# Side-chain substitutions in a nanobody directed at NrdH-redoxin

A protein surface that mixes nonpolar side chains, charged groups and exposed backbone poses a problem of compensation: a binder must bury the nonpolar parts while replacing the water it strips from the polar ones. This problem was examined for a nanobody (VHH) directed at NrdH-redoxin from Desulfosporosinus. All structures and outcomes described here were computed, and no affinity was measured.

Target sequence: MKHEVIMYTLPLCPYCARAKRFLSSKGILFTEKNILFPGHFKEMRKVTDQIGVPITVVGERILTRFSSAEYEEVFQSK

Starting nanobody: QVQLVETGGGLVQAGGSLRLSCAASGNLADFILVGWYRQAPGKQRELVAAINIGLITDYADSVQGRFTISRDNAKNAVYLQMNSLTPEDTAVYFCNAIRPVPGGGGRLEEYWGQGTQVTVSS

Modelled complex:
């Protein structure tokens, strides 16, 4: 079953750009939430105590920073 | 190293007003998000109000319309105007500021003040 994918980001964030390119290259839809908007930052803080972007939420998984190995593991089809 | 110092707390009667100030030792213009949190005894700390570098704000539902956050980068300060206070507003109020780590790829630095007590009596 597919899960909604949410990514919390900032402008001019290199790891955010890499994470978005990864998802787009695999045709994975996601909702981007720019944490300059205080409401989106508030949401992110409820999900994780990490203080950094990107934060990608998919099902029970919370991915911090960008790691291509971790993203490949999470988003692979089986 | 950035220090945040809150002032303006105290005892006030219900229906009254207080203005909290947060003075920053660093350059406030570097902070993308600044805000006020509060923590009442036995409760979790909650966001009260936040303002971003572009002056976009967010408020807790319980304070919407009564509290106003503002930032003055020239004075290196953040303010919280609190009107129509009730005993349920009694808490320690903390200033918070967030900025990106230079070259950090997306890492953030978070700073907190020591807090200022606000007590609203009936």
């Amino acid at each position: 079953m597919k899960h909604e994918v949410i990514m919390y980001t900032l402008p001019l964030c290199p790891y955010c750009a890499r994470a978005k390119r990864f998802l787009s290259s695999k045709g994975i839809l996601f909702t981007e939430k720019n944490i300059l908007f205080p409401g989106h930052f508030k949401e992110m803080r409820k999900v994780t105590d990490q203080i950094g972007v990107p934060i990608t939420v998919v099902g029970e998984r919370i991915l911090t920073r960008f790691s291509s190995a971790e993203y490949e593991e999470v988003f692979q089809s089986k | 190293q950035v220090q945040l110092v809150e002032t303006g707390g105290g005892l006030v009667q219900a229906g009254g007003s207080l203005r909290l100030s947060c003075a920053a030792s660093g350059n406030l213009a570097d902070f993308i998000l600044v805000g006020w949190y509060r923590q009442a005894p036995g409760k979790q700390r909650e966001l009260v109000a936040a303002i971003n570098i572009g002056l976009i704000t967010d408020y807790a539902d319980s304070v919407q319309g009564r509290f106003t956050i503002s930032r003055d980068n020239a004075k290196n300060a953040v303010y919280l105007q609190m009107n129509s206070l009730t005993p349920e507003d009694t808490a320690v109020y903390f200033c918070n500021a967030i900025r990106p780590v230079p070259g950090g790829g997306g890492r953030l630095e978070e700073y907190w003040g020591q807090g200022t007590q606000v007590t609203v009596s009936s």

Residues are numbered sequentially along each chain, without an antibody numbering scheme. Every substitution was made in the nanobody, and each mutant was built on and compared with the incumbent, the best design up to that point.

## Arg107Asp

With Arg107Asp engineered into CDR3, the target was predicted to find the nanobody a tighter partner. The original arginine lay close to target Arg65, bringing like charges together, whereas the aspartate formed a salt bridge with it. Exchanging repulsion for attraction probably accounted for the gain, and this mutant became the incumbent.

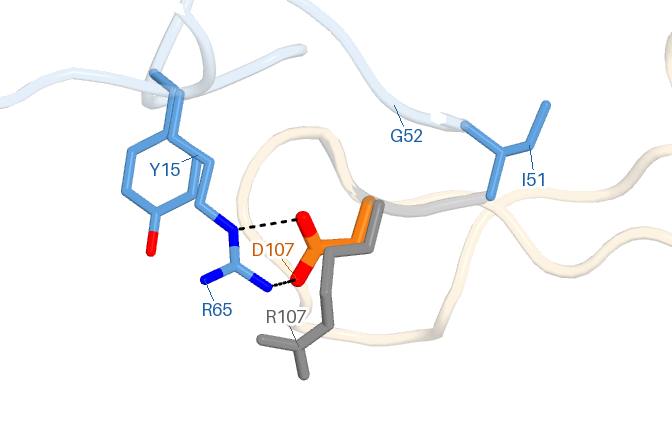
Arg107Asp beside target Tyr15, Ile51, Gly52 and Arg65, with the old side chain in gray, the new one in orange and target residues in blue. In every panel, a dashed line is a polar contact in that particular model; the text counts only contacts that most of the models share.

## Asn52Ser

Asn52Ser, in CDR2, registered a rise in predicted affinity. Both asparagine and serine hydrogen-bonded to the backbone of target Leu36 and rested against Leu36 and Pro38, so the contacts did not explain the difference. The shorter side chain may simply have fitted more easily. Ser52 was carried forward.

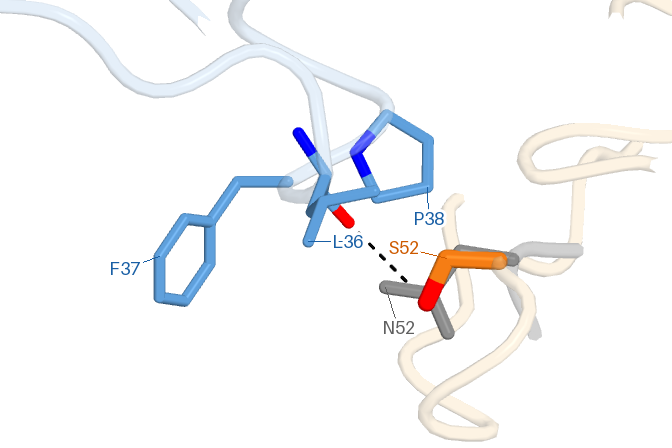
Asn52Ser with target Leu36, Phe37 and Pro38.

## Gly104Arg

Predicted binding dropped with Gly104Arg in CDR3. The glycine had only grazed target Tyr15; the arginine placed a positive charge near target Arg65, and nanobody Glu110 lost its packing against target Ile51. Repulsion may have contributed, as may the loss of glycine's backbone freedom. The incumbent was retained.

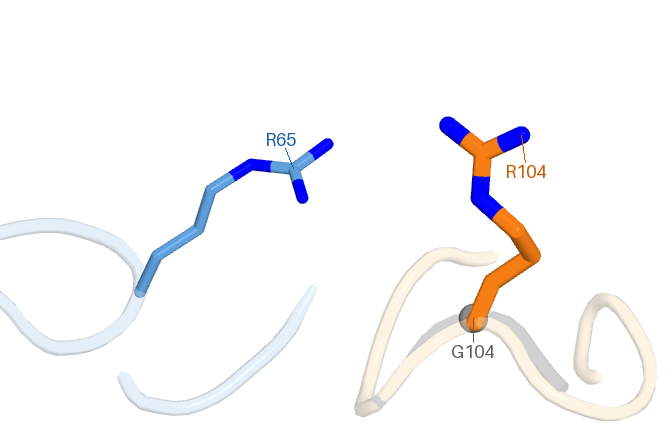
Gly104Arg with target Arg65.

## Ile98Ala/Asp107Pro

With Ile98Ala/Asp107Pro in CDR3, modelled binding was far weaker than for the incumbent. Ile98 had lain against target Phe41 and Asp107 had paired with target Arg65, but the mutant could not be placed reliably on the target, leaving its contacts unknown. Alanine offers less nonpolar surface, and proline removes the charge while constraining the loop. Either could have been responsible, and neither was kept.

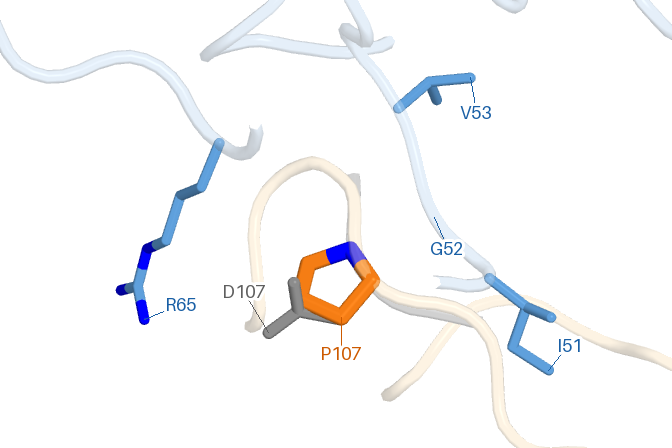
Asp107Pro with target Ile51, Gly52, Val53 and Arg65.

## Gly105Phe/Asp107Gly

The computed verdict on Gly105Phe/Asp107Gly, also in CDR3, was severe impairment. Phe105 packed against target Pro14 and Tyr15 but lacked the backbone hydrogen bond that glycine had made to Tyr15. Gly107 gave up the salt bridge to target Arg65 and only brushed Ile51 and Gly52. The new packing apparently failed to repay these polar losses, although the individual effects could not be separated. The pair was discarded.

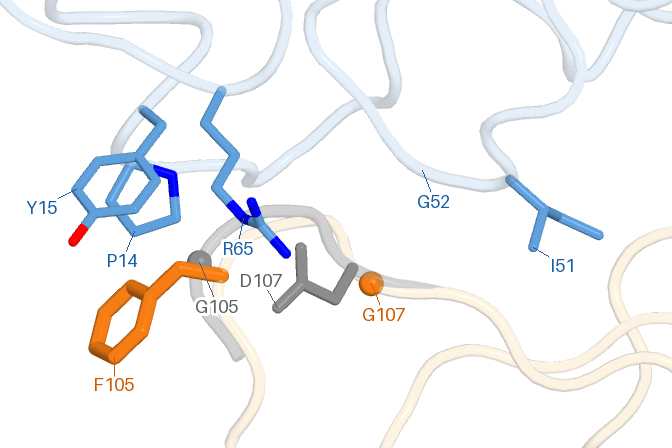
Gly105Phe/Asp107Gly with target Pro14, Tyr15, Ile51, Gly52 and Arg65.

## Leu108Pro

Leu108Pro in CDR3 was predicted to make the nanobody a much looser partner. Leucine had packed against target Ile51 and Gly52 and shared a backbone hydrogen bond with Ile51. Proline, which has no amide hydrogen, lost that bond and lay against target Leu10, Ile51 and Val53.

The changes spread beyond the loop: nanobody Leu33 and Ala50 left target Pro38, and Ser52 lost its bond to target Leu36. New contacts, from nanobody Leu47, Tyr59 and Ile98 to target Phe41, Lys42 and Ile51 respectively, did not compensate. The rigid ring may have altered how the whole nanobody sat, and Leu108 was retained.

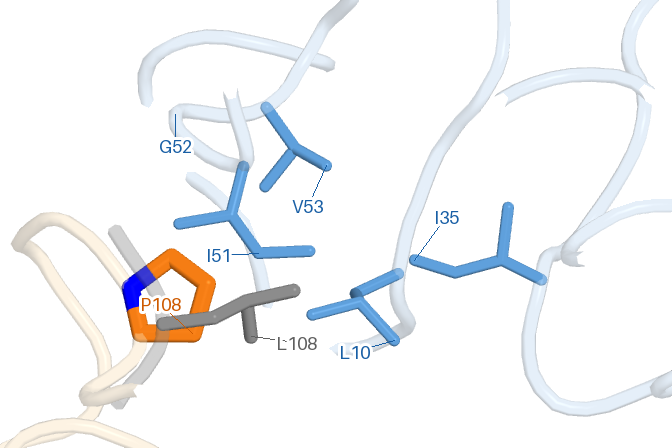
Leu108Pro with target Leu10, Ile35, Ile51, Gly52 and Val53.

## Ala50Thr/Ile56Met

Ala50Thr/Ile56Met, in CDR2, moved the predicted affinity upward. Threonine kept alanine's contact with target Pro38 and also reached Phe41, while methionine covered target Phe37 and Pro38 as isoleucine had. Nanobody Leu33 shifted from target Pro38 to Ile35, Leu47 gained target Phe41, and Asp58 packed against target Lys42.

The hydrogen bonds from nanobody Ser52 to target Leu36 and from Leu108 to target Ile51 were lost. Fuller burial of Phe41 plausibly outweighed them, but neither substitution could be credited alone. The double mutant became the incumbent.

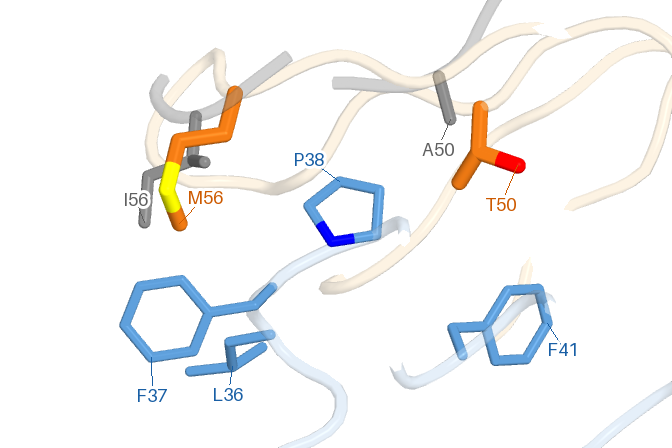
Ala50Thr/Ile56Met with target Leu36, Phe37, Pro38 and Phe41.

## Tyr59Phe

Given Tyr59Phe in CDR2, predicted binding stayed about level. This position hydrogen-bonded to target Lys42 through its backbone, which phenylalanine did just as tyrosine had. The phenolic hydroxyl therefore seemed dispensable, but removing it offered no advantage and the incumbent stood.

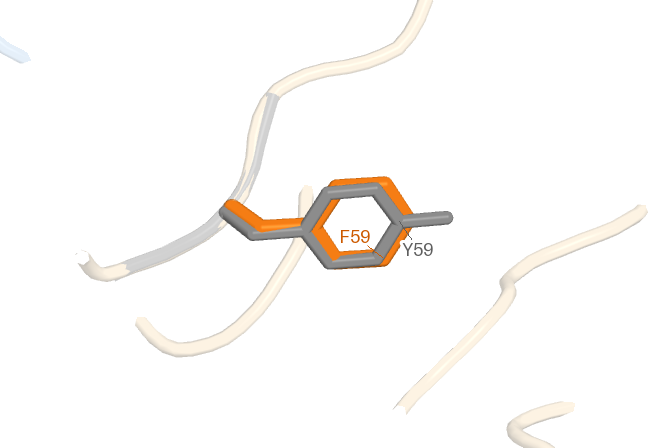
Tyr59Phe, with no target residue near enough to be drawn.

## Asp58Val

With Asp58Val in CDR2, binding was computed to be weaker than for the incumbent. Valine preserved the packing against target Pro38, Gly39 and Lys42 but could not reproduce the aspartate's salt bridge to Lys42. Nanobody Leu33 and Leu47 also lost target Ile35 and Phe41, respectively. The charge pair may have helped to seat these neighbors, and Asp58 was kept.

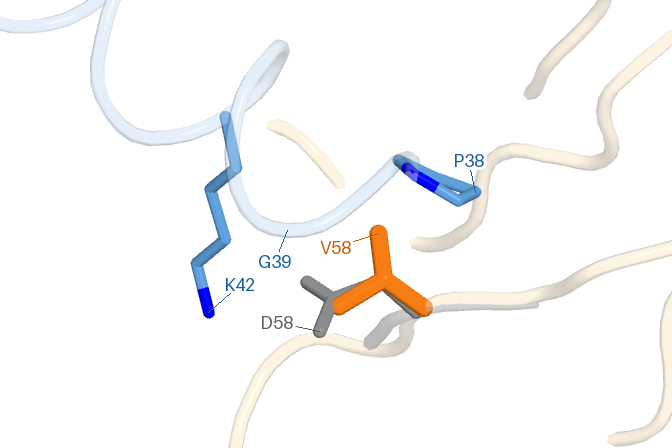
Asp58Val with target Pro38, Gly39 and Lys42.

## Gly106Ser

For Gly106Ser in CDR3, the predicted verdict was impairment. Serine kept glycine's backbone hydrogen bond to target Val53, and added packing against target Tyr15 and a bond to its backbone. Nanobody Leu108 also reached target Leu10. However, Gly105 lost its own backbone bond to Tyr15, suggesting that serine displaced an existing interaction in a closely fitted stretch of loop. The substitution was not adopted.

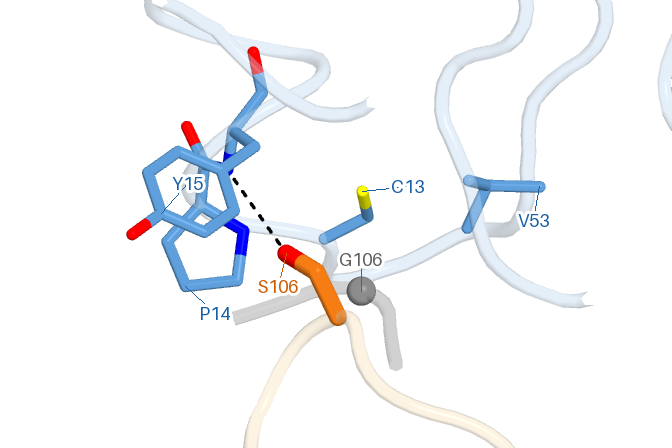
Gly106Ser with target Cys13, Pro14, Tyr15 and Val53.

## Ser52His

Introducing Ser52His into CDR2 was expected to give the target a far looser partner. In the incumbent, serine made only glancing contact with target Leu36 and Pro38. Histidine packed against both, reached target Phe41 and restored the hydrogen bond to the Leu36 backbone. Yet nanobody Ile32, Leu33 and Leu47 lost their packing on target Leu36, Ile35 and Phe41, respectively. The ring probably wedged the surfaces apart, consistent with the earlier preference for serine over asparagine. Ser52 remained.

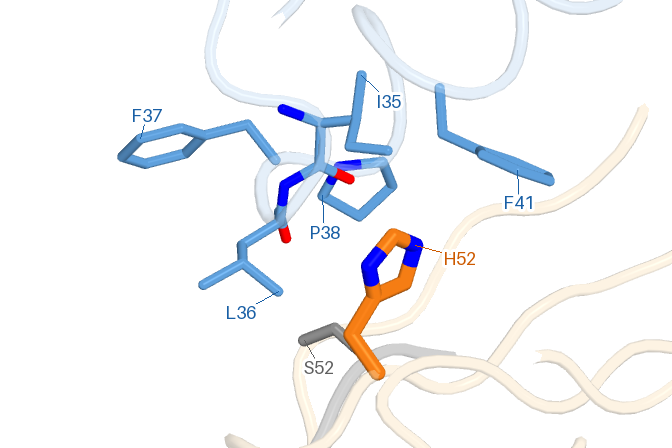
Ser52His with target Ile35, Leu36, Phe37, Pro38 and Phe41.

## Ile32Tyr/Gly105Arg

Ile32Tyr/Gly105Arg, spanning CDR1 and CDR3, registered a steep fall in predicted affinity. Tyrosine contacted target Leu10 and Leu36, as isoleucine had. Arginine lay against target Tyr15 without glycine's backbone hydrogen bond, and brought positive charge close to target Arg65. The contacts made the arginine the more obvious suspect, but a cost from the bulkier tyrosine could not be excluded. Neither was carried forward.

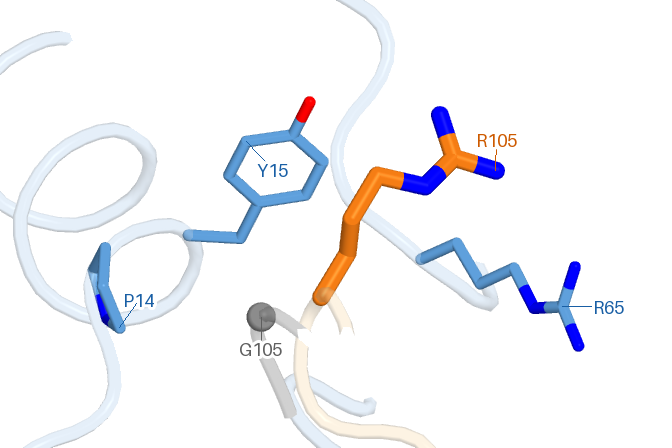
Gly105Arg with target Pro14, Tyr15 and Arg65.

## Asp58Tyr

Modelled binding dropped with Asp58Tyr in CDR2. Like valine, tyrosine maintained the packing against target Pro38, Gly39 and Lys42 while forfeiting the salt bridge. Nanobody Leu108 regained its backbone bond to target Ile51, but Leu33 left target Ile35, and Leu47 and Thr50 left target Phe41. That small and large neutral residues both fared worse suggested that the charge mattered here, and the aspartate stayed.

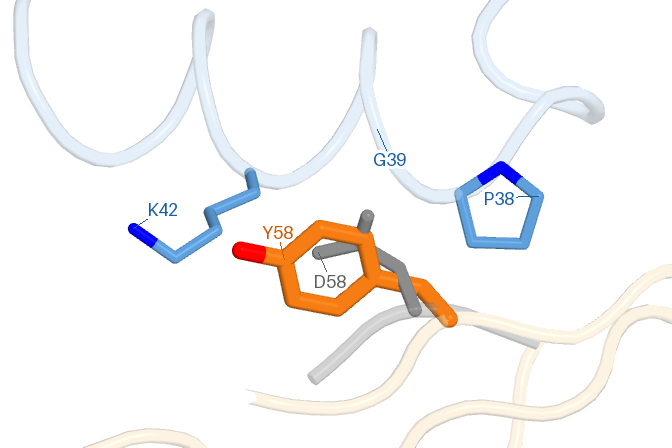
Asp58Tyr with target Pro38, Gly39 and Lys42.

## Gly105Met

With Gly105Met in CDR3, predicted binding was about the same as for the incumbent, which was retained. Methionine preserved the backbone hydrogen bond to target Tyr15 and added packing against Pro14 and Tyr15, to no evident benefit. The position could thus accommodate a side chain. The phenylalanine and arginine mutants had both lost this bond, although each also carried another substitution.

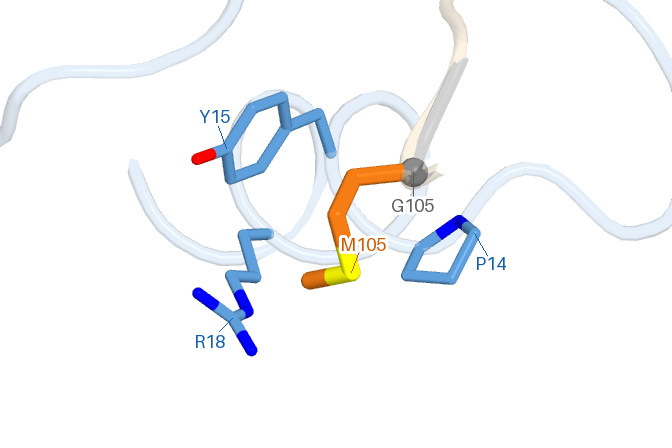
Gly105Met with target Pro14, Tyr15 and Arg18.

## Gly104Met

Gly104Met in CDR3 was judged by the computation to impair binding. Glycine had lightly touched target Tyr15, and methionine found no persistent contact, so the contacts offered little explanation. Since neutral methionine and charged arginine were both unfavorable, repulsion could not be the whole account of this position. The loop may need a conformation that glycine adopts most readily, and Gly104 was kept.

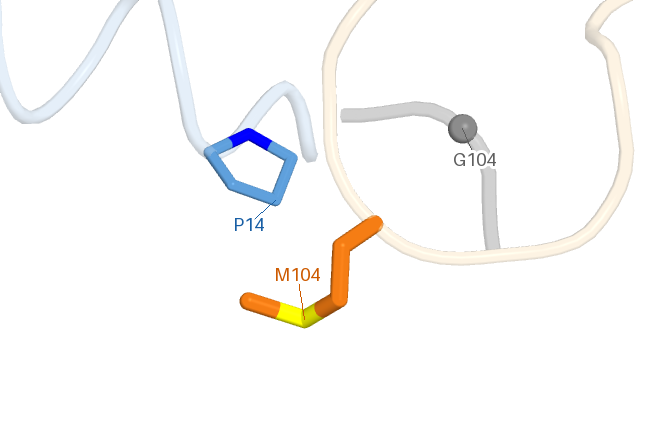
Gly104Met with target Pro14.

## Glu110Gln

With Glu110Gln engineered into CDR3, the nanobody was predicted to be a looser partner. Glutamate had formed a salt bridge with target Arg45, whereas the similarly sized but neutral glutamine only skimmed Arg45 and Ile51. Framework Tyr37 of the nanobody also lost its hydrogen bond to Arg45, and Leu33 left target Ile35. The carboxylate probably held the arginine in place for Tyr37, and the incumbent was retained.

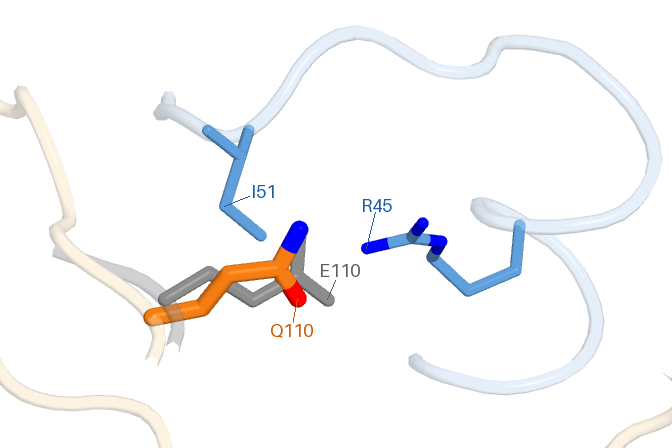
Glu110Gln with target Arg45 and Ile51.

## The final design and the preferences of the target

The best design overall carried Ala50Thr/Asn52Ser/Ile56Met/Arg107Asp. It was predicted to bind far better than the starting nanobody, and its interface was modelled with confidence.

Final nanobody: QVQLVETGGGLVQAGGSLRLSCAASGNLADFILVGWYRQAPGKQRELVATISIGLMTDYADSVQGRFTISRDNAKNAVYLQMNSLTPEDTAVYFCNAIRPVPGGGGDLEEYWGQGTQVTVSS

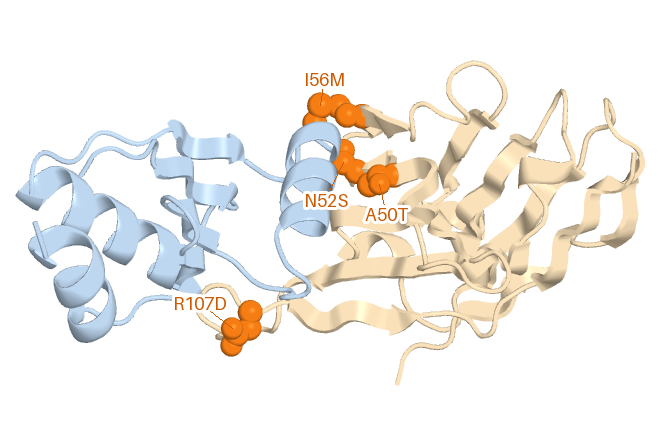
The final complex, with the target in pale blue, the nanobody in pale orange and the side chains that differ from the start as orange spheres.

The predictions favored an acidic partner for each basic residue at the site: nanobody Asp58 for target Lys42, Asp107 for Arg65, and Glu110, supported by Tyr37, for Arg45. They also favored close packing over the nonpolar patch. Nanobody Leu33, Leu47, Thr50 and Ile98 surrounded target Phe41, Met56 covered target Phe37 and Pro38, and Ile32 met target Leu10 and Leu36. Thr50 and Met56 were supported only as a pair, and position 52 did best with a small serine.

In CDR3, the predictions favored glycine at 104 and 106, leucine at 108 against target Ile51 and Gly52, and backbone hydrogen bonds from positions 105 and 106 to target Tyr15 and Val53. Methionine at 105 and phenylalanine at 59 were tolerated without gain. The models argued against positive charge near target Arg65, neutral replacements for the acidic residues, proline at 108 and bulk at 52, where added local contact came at the expense of the surrounding interface.